# Designing a minibinder against a response regulator receiver domain

The target is a response regulator receiver domain-containing protein from Pseudomonadota, and the sequence shown may be just one domain of it.

Target sequence: MPMDASPNHVARLTGKRVLVVEDEALVSMLIEDELRDAGAEVVGPAISVDDALRLVETAATAGGISAAVLDINLDGQHVAPVADQLAALNVPFLFATGYGANYDVGGHGAVPVVQKPFDLEQLVATVEALACASTRR

The binding site spans helical residues (L26, V27, M29, L30, D33, E34, D37 and L120), strand residues (G98 and Y99) and loop residues (E24 and K116 to F118) of the target. The binder is an 85-residue minibinder.

Starting design: PLQVYALARDGILLMQVTDKKGNKYRVTEDVKVDESLDTLPIPESVVERMAELIGSESVYEQLSKMKLKRAKSGGSYYLVGEINQ

Here is the predicted structure of the unmutated complex.
């Protein structure tokens, strides 16, 4: 399967499936567009904790999830149950947060946090680092 | 600072501003896009409505200077930024 690309044009997330959990449609669309531009397949987006938990379960039987972007505040719901399930499946993830960076993240304090409004290139770079970390070690 | 997001796609502009308290202000409007341009200014009607919703002349002035940029994949324009109240 030939790939005609220079290093700067190689899709950074080709072959990766990235879960997006974000209840605000505009923000979700911006994240999805950037991830797809980088070659990723987007799982979701999920707009609630219940939707996200269902998608994680479904994806586990359909090729898995390479990394996840989790909005800490899903319409007033705490995202910790989703983070717990991803951790149990060894799926790396990051938290996206608004103002007030010190949210209770349910024991996931070592997980990367990206503060909104985030640089979309920085977001993709963080997802790439998460999705590719096991292959680099 | 206030978080600013905007997306123009399929002839529709969606814009959201979020303040430090978490209040969200949204404007949706039809937009005519000249796709030959690399940037798209925020339509004056959208800037006016957003400034009215927030109640700030400073918001009007700051949003009037911002522009959406063409998405790499094409077919849309977006803005991710900050303004001060």
């Amino acid at each position: 399967m030939p790939m005609d690309a220079s290093p700067n044009h190689v899709a950074r997330l080709t072959g990766k499936r990235v879960l997006v959990v974000e209840d605000e449609a505009l923000v979700s669309m911006l994240i999805e567009d950037e991830l797809r531009d980088a070659g990723a397949e987007v799982v979701g987006p999920a707009i609630s904790v219940d939707d996200a938990l269902r998608l994680v379960e479904t994806a586990a039987t359909a090729g898995g999830i390479s990394a996840a972007v989790l909005d800490i505040n899903l319409d007033g719901q705490h995202v910790a149950p989703v983070a717990d399930q991803l951790a149990a499946l060894n799926v790396p993830f990051l938290f996206a947060t608004g103002y007030g960076a010190n949210y209770d993240v349910g024991g996931h304090g070592a997980v990367p946090v990206v503060q909104k409004p985030f640089d979309l290139e920085q977001l993709v770079a963080t997802v790439e680092a998460l999705a590719c970390a096991s292959t680099r070690r | 600072p206030l978080q600013v997001y905007a997306l123009a796609r399929d002839g529709i502009l969606l814009m959201q501003v979020t303040d430090k308290k978490g209040n969200k202000y949204r404007v949706t409007e039809d937009v005519k896009v000249d796709e030959s341009l690399d940037t798209l200014p925020i339509p004056e009607s959208v800037v006016e409505r957003m400034a009215e919703l927030i109640g700030s002349e400073s918001v009007y002035e700051q949003l009037s200077k911002m522009k959406l940029k063409r998405a790499k994949s094409g077919g849309s324009y977006y803005l991710v930024g900050e303004i001060n109240q």

All structures and binding changes here are computed by a model that predicts each variant's interface; none is measured. Each variant makes one swap in the running best, which at first is the starting design.

## 1. A71K

Binder A71 sits in a loop and has no consistent contact with the target. Is the A71K variant predicted to hold onto the target as well as before?

Result: Yes, and much better, so A71K joins the running best. The lysine rests against target D33 and forms salt bridges with E34 and D37. Its length and positive charge probably let it engage an acidic stretch of helix that alanine cannot reach.

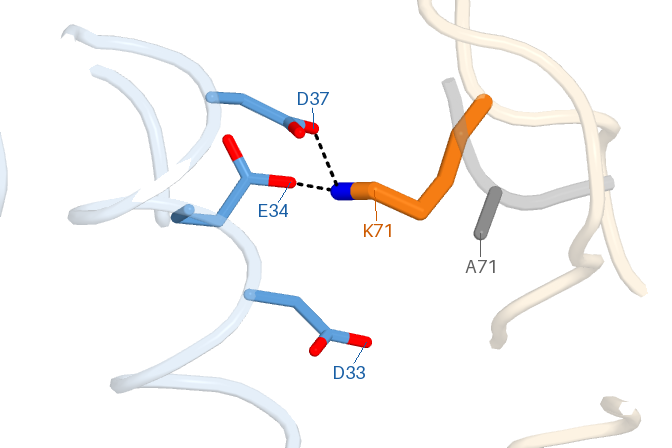
A71K beside target D33, E34 and D37, with the old side chain gray, the new one orange and the target's residues blue. Each close-up shows one of several predicted models, with close polar atoms joined by dashes; the discussion ignores those that don't recur across predictions.

## 2. V80A

Binder V80, in strand 6, lies against target P117 and L120. What does V80A do to predicted affinity?

Result: Predicted affinity falls sharply, and V80 stays. The model can no longer place the binder on the target with confidence, so there are no reliable new contacts to describe. Alanine is likely too small to fill this hydrophobic part of the interface.

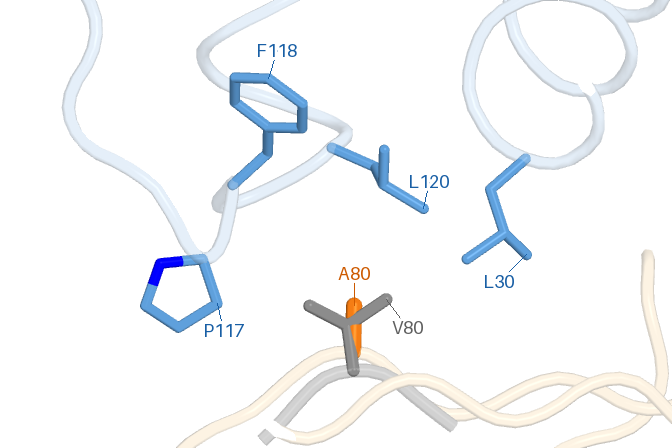
V80A with target L30, P117, F118 and L120.

## 3. K72E

Binder K72, a loop residue, touches target H9. Is the K72E variant expected to bind more tightly than the running best?

Result: No; predicted binding is far weaker, and K72 stays. The glutamate finds no lasting contact with the target. Besides losing H9, the swap puts a negative charge next to binder K71, which may make this loop a poorer match for the acidic helix.

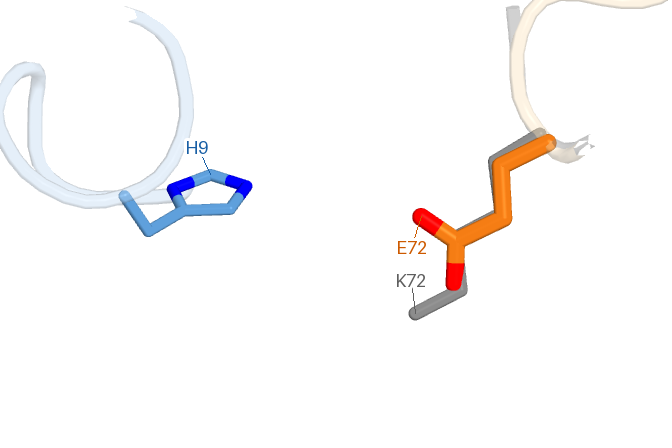
K72E with target H9.

## 4. M15I

Binder M15, in strand 2, only grazes target L26. Is M15I predicted to be affinity-enhancing, affinity-reducing or affinity-neutral?

Result: Affinity-reducing in the model, so M15 is kept. Isoleucine grazes L26 too, while elsewhere binder E82 loses a hydrogen bond to target Y99. The branched side chain may shift the strands a little, but the local contacts do not explain the decline.

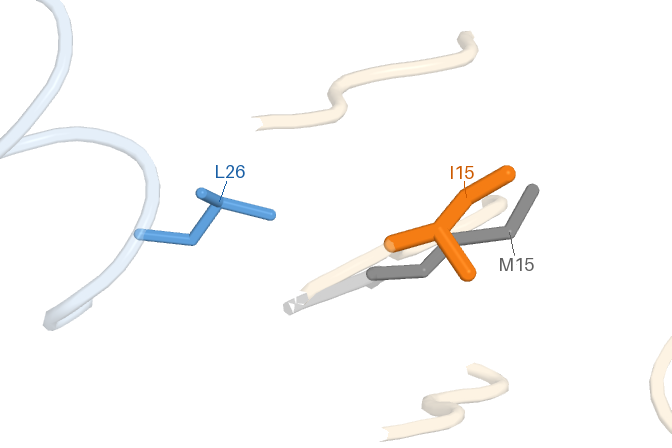
M15I with target L26.

## 5. K20L

Binder K20 lies in a loop and brushes target Y99. Would leaving K20L off a test panel mean missing a better predicted binder?

Result: No, it is predicted to bind about the same, and the running best is unchanged. Leucine brushes Y99 just as lightly. So slight a contact probably gains little from a more hydrophobic side chain.

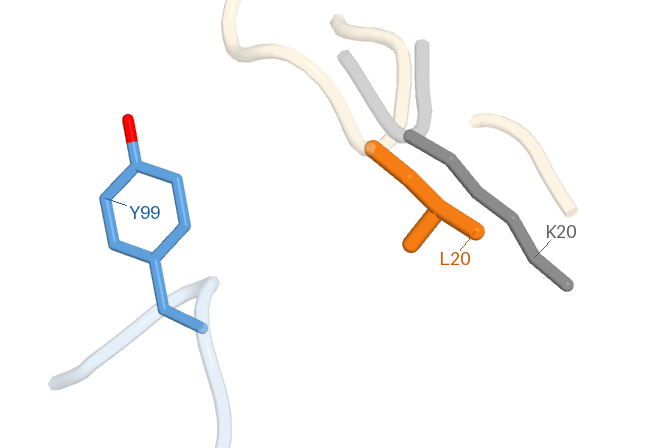
K20L with target Y99.

## 6. R9K

Binder R9, in strand 1, forms a salt bridge with target D33. Going by predicted binding, is R9K a variant you would regret ordering?

Result: Probably; predicted binding gets worse, and R9 stays. Lysine keeps the salt bridge, but binder L14 loses contact with target L26. Charge alone seems insufficient here: arginine's longer reach and broad, flat tip may pair with D33 while letting nearby residues sit better.

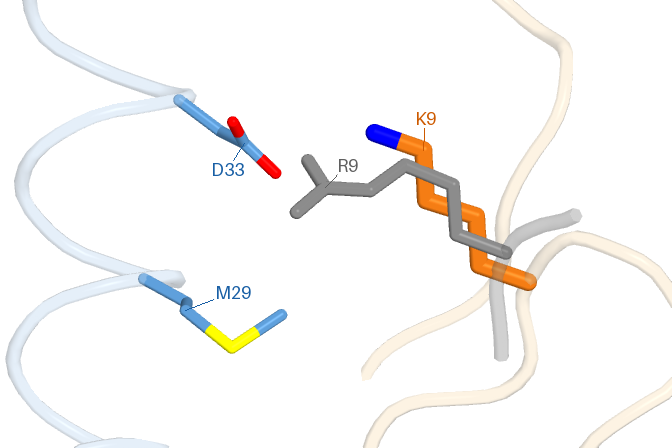
R9K with target M29 and D33.

## 7. Q3K

Binder Q3, in strand 1, nestles against target Y99, K116 and P117 and hydrogen-bonds to the backbone of K116. Does the modelled Q3K variant hold on as well as the running best?

Result: No, it is predicted to hold on far less well, and Q3 stays. The model finds no convincing arrangement for the complex. Lysine would replace a neutral amide, able to both donate and accept hydrogen bonds, with a positive charge beside target K116. Either change could be responsible.

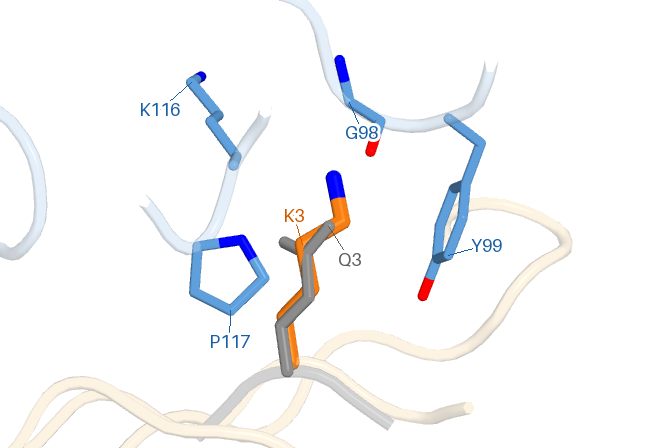
Q3K with target G98, Y99, K116 and P117.

## 8. R26P

Binder R26, in strand 3, makes only glancing contact with target E24. How does R26P affect computed affinity?

Result: Computed affinity increases, and R26P joins A71K in the running best. Proline has no persistent contact with the target, so the contacts do not explain the gain. Its ring restricts the backbone and may favor a useful local shape, though that is speculation.

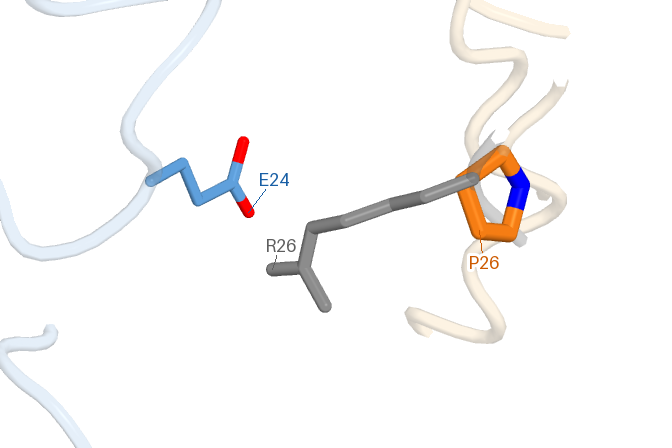
R26P with target E24.

## 9. K20R

Binder K20 still skims target Y99 from its loop. Is the K20R variant predicted to bind more tightly than the running best?

Result: No, predicted binding is essentially unchanged, and K20 stays. Arginine makes no stable contact with the target. Since lysine, leucine and arginine all fare alike, this side chain probably contributes little to the interface.

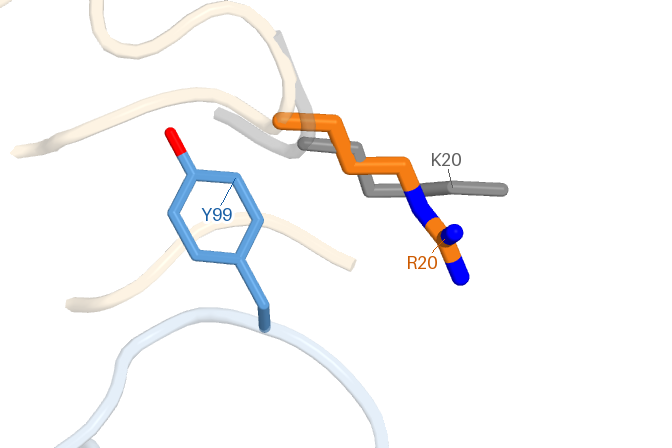
K20R with target Y99.

## 10. Q16P

Binder Q16, in strand 2, hydrogen-bonds to target E24. Would the model class Q16P as affinity-enhancing, affinity-reducing or affinity-neutral?

Result: Strongly affinity-reducing in the prediction, so Q16 is kept. Proline touches target L26, but the hydrogen bond is gone. Binder V80 gains contact with target F118, while binder Q3 stops packing against target Y99 and binder L14 leaves target M29. Losing the bond to E24 likely matters, and proline, which lacks a backbone NH, may also distort the strand.

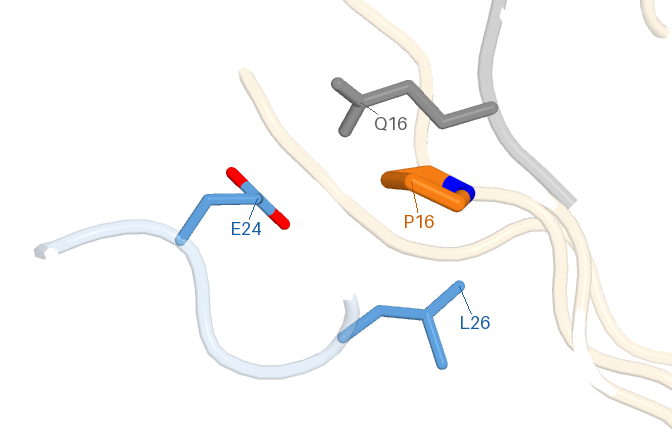
Q16P with target E24 and L26.

## 11. Y5W

Binder Y5, in strand 1, sits against target L26, V27, L30 and P117. If Y5W were dropped from a panel, would a better predicted binder be missed?

Result: Yes; it is predicted to bind better, and Y5W joins A71K and R26P in the running best. Tryptophan keeps the tyrosine's contacts and also reaches target K116 and F118. Its larger ring system appears to fill the hydrophobic space between the target's helix and loop more completely.

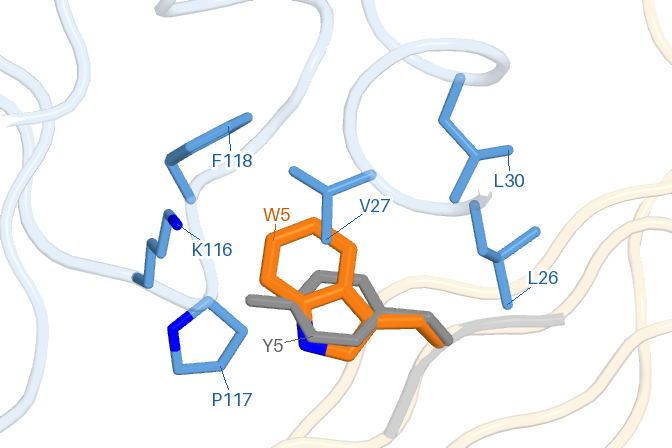
Y5W with target L26, V27, L30, K116, P117 and F118.

## 12. L7Q

Binder L7, in strand 1, rests on target M29 and L30. Judging by the prediction, would you regret ordering L7Q?

Result: Probably; modelled binding weakens, and L7 stays. Glutamine still touches L30 and gains a hydrogen bond to target D33, but it loses M29. The new bond apparently does not make up for putting a polar group on a nonpolar patch.

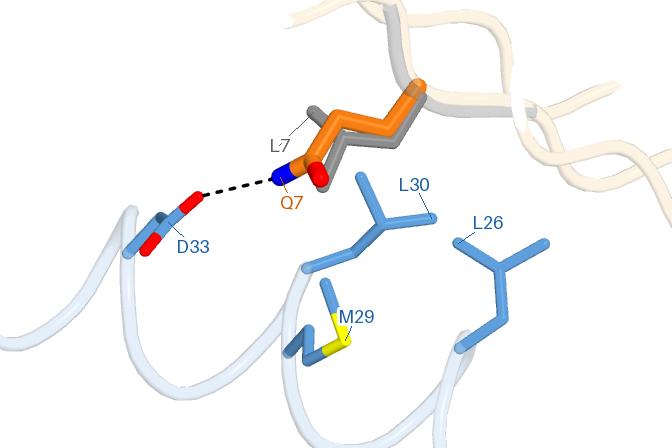
L7Q with target L26, M29, L30 and D33.

## 13. Q16Y

Binder Q16 retains its hydrogen bond from strand 2 to target E24. Is the Q16Y variant expected to hold onto the target as well as the running best?

Result: No, its predicted hold is much weaker, and Q16 stays. Tyrosine lies against target E24 and L26, and binder L7 gains contact with L26, but the hydrogen bond disappears. Proline and tyrosine both trade that bond for packing and both fare badly, which suggests that a well-placed polar group matters more here than added contact.

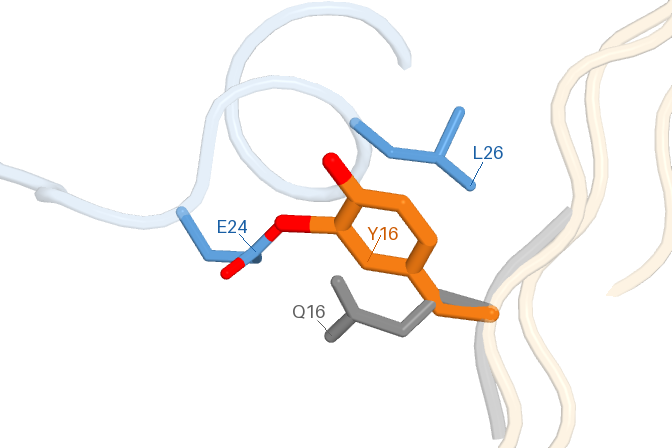
Q16Y with target E24 and L26.

## 14. L2R

Binder L2, at the start of strand 1, makes marginal contact with target Y99. What is the predicted effect of L2R on affinity?

Result: There is no discernible effect on predicted affinity, and L2 stays. Arginine's contact with Y99 is equally marginal. Tolerance of so different a residue suggests that this side chain does little at the interface.

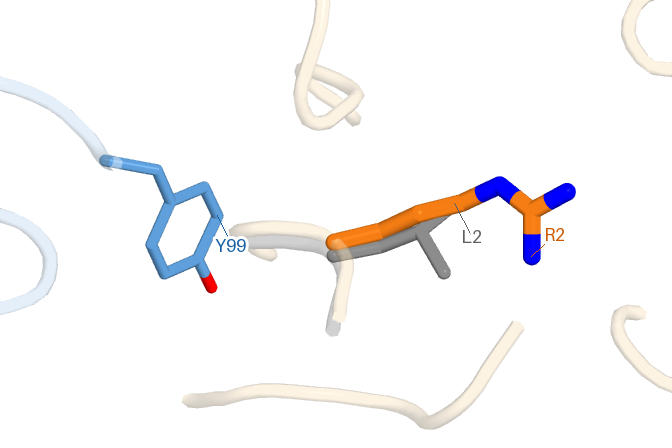
L2R with target Y99.

## 15. L7D

Binder L7 lies in strand 1, against target M29 and L30. Does the model have the L7D variant binding more tightly than the running best?

Result: No; predicted binding is weaker, and L7 stays. Aspartate still touches M29 and L30 but brings a negative charge close to target D33. Binder R9 gains contact with M29 as binder L14 loses it, and binder K71 loses its salt bridges to target E34 and D37. As with glutamine, a polar group seems ill suited to this patch, and repulsion may add to the mismatch.

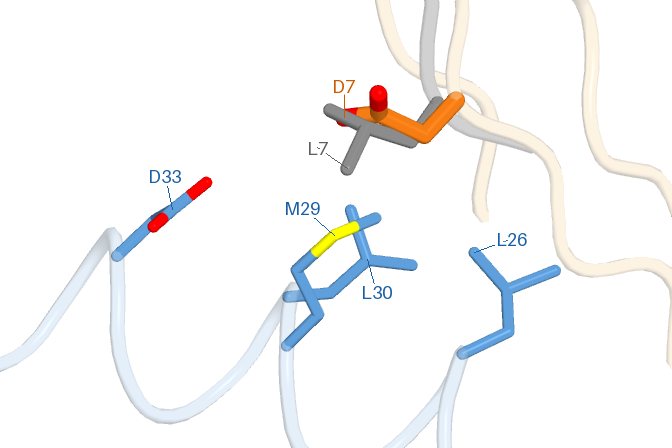
L7D with target L26, M29, L30 and D33.

## 16. S73G

Binder S73, in a loop, hydrogen-bonds to target D37. In the prediction, is S73G affinity-enhancing, affinity-reducing or affinity-neutral?

Result: It is predicted to be affinity-neutral, and S73 stays. Glycine has no regular contact with the target, while elsewhere binder L2 gains a backbone hydrogen bond to target Y99. The serine's bond seems dispensable, perhaps because binder K71 already engages D37 or because the new bond offsets the loss.

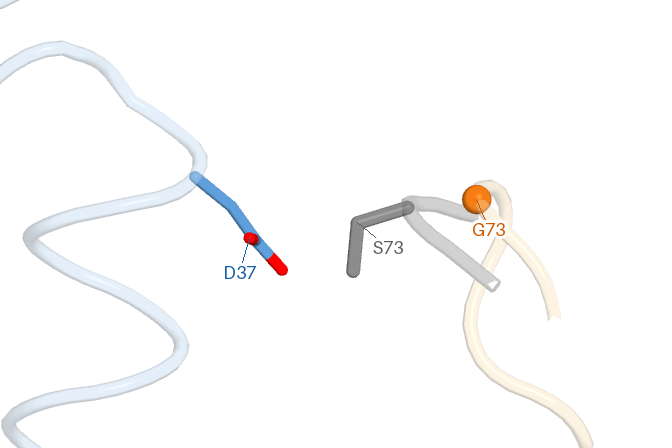
S73G with target D37.

## 17. P1G

Binder P1, in the N-terminal loop, leans on target Y99. Would skipping P1G mean passing over a better predicted binder?

Result: No, its computed binding is about the same, and P1 stays. Glycine replaces the ring's contact with a backbone hydrogen bond to Y99. The end of the chain seems able to meet this tyrosine either way.

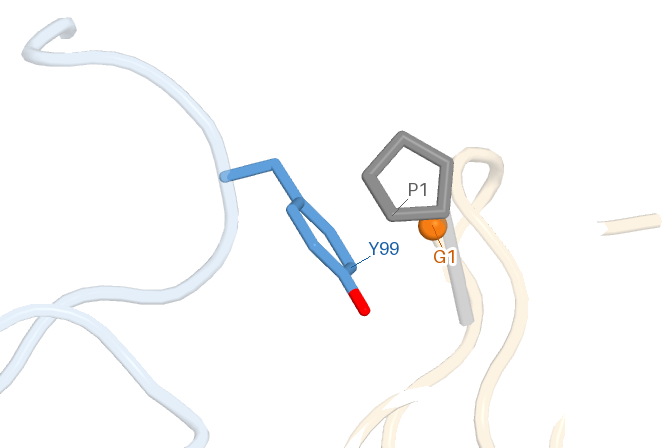
P1G with target Y99.

## 18. K71I

Binder K71 extends from its loop to form salt bridges with target E34 and D37. On predicted binding alone, would ordering K71I be cause for regret?

Result: Very likely; predicted binding gets much worse, and K71 stays. Isoleucine touches D37 but cannot form salt bridges. Binder P1 and S73 gain backbone hydrogen bonds to target Y99 and D37, respectively, while binder L14 loses contact with target L26. With both alanine and isoleucine far behind lysine, the benefit probably comes from charge and reach rather than bulk.

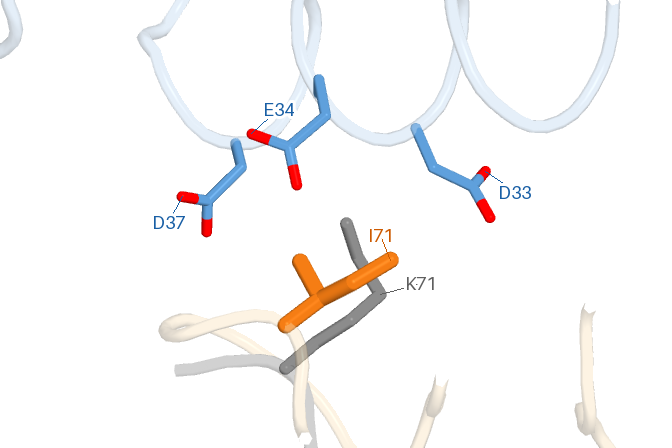
K71I with target D33, E34 and D37.

## The best design

The overall best carries A71K, R26P and Y5W. It is predicted to bind far better than the starting design, and the model is confident in its interface.

Final design: PLQVWALARDGILLMQVTDKKGNKYPVTEDVKVDESLDTLPIPESVVERMAELIGSESVYEQLSKMKLKRKKSGGSYYLVGEINQ

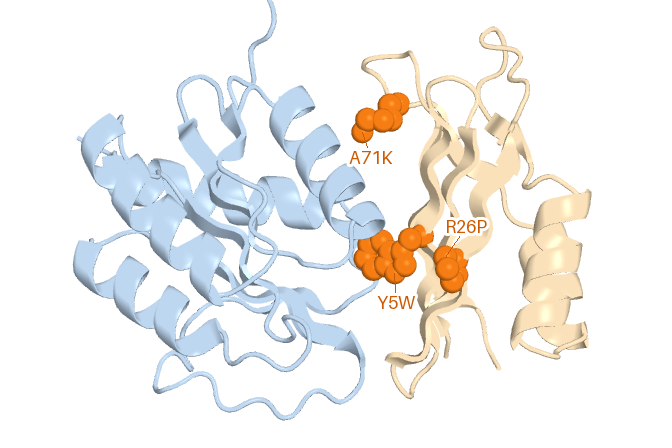
The whole final complex, with the target pale blue, the binder pale orange and the side chains that differ from the start shown as orange spheres.

## What this target wants from a binder

The predictions favor a well-filled hydrophobic center. That means a large aromatic at binder position 5, where tryptophan spans target L26, V27, L30 and K116 to F118. It also means nonpolar side chains at position 7, against target M29 and L30, and at position 80, against target P117 and L120. Avoid polar residues at 7 and shrinking 80 to alanine.

Along the acidic helix, the predictions favor long, positive side chains: lysine at binder position 71 for target E34 and D37, and arginine rather than lysine at position 9 for target D33. Avoid losing the charge at 71 or reversing it at 72.

Glutamine is favored at binder position 3, beside target Y99, K116 and P117, and at position 16, where it hydrogen-bonds to target E24. Avoid lysine at 3, and proline or tyrosine at 16.

The model also prefers proline to arginine at binder position 26 and methionine to isoleucine at 15, for reasons the contacts leave unclear. Binder positions 1, 2, 20 and 73 tolerate the swaps tried, with no predicted gain.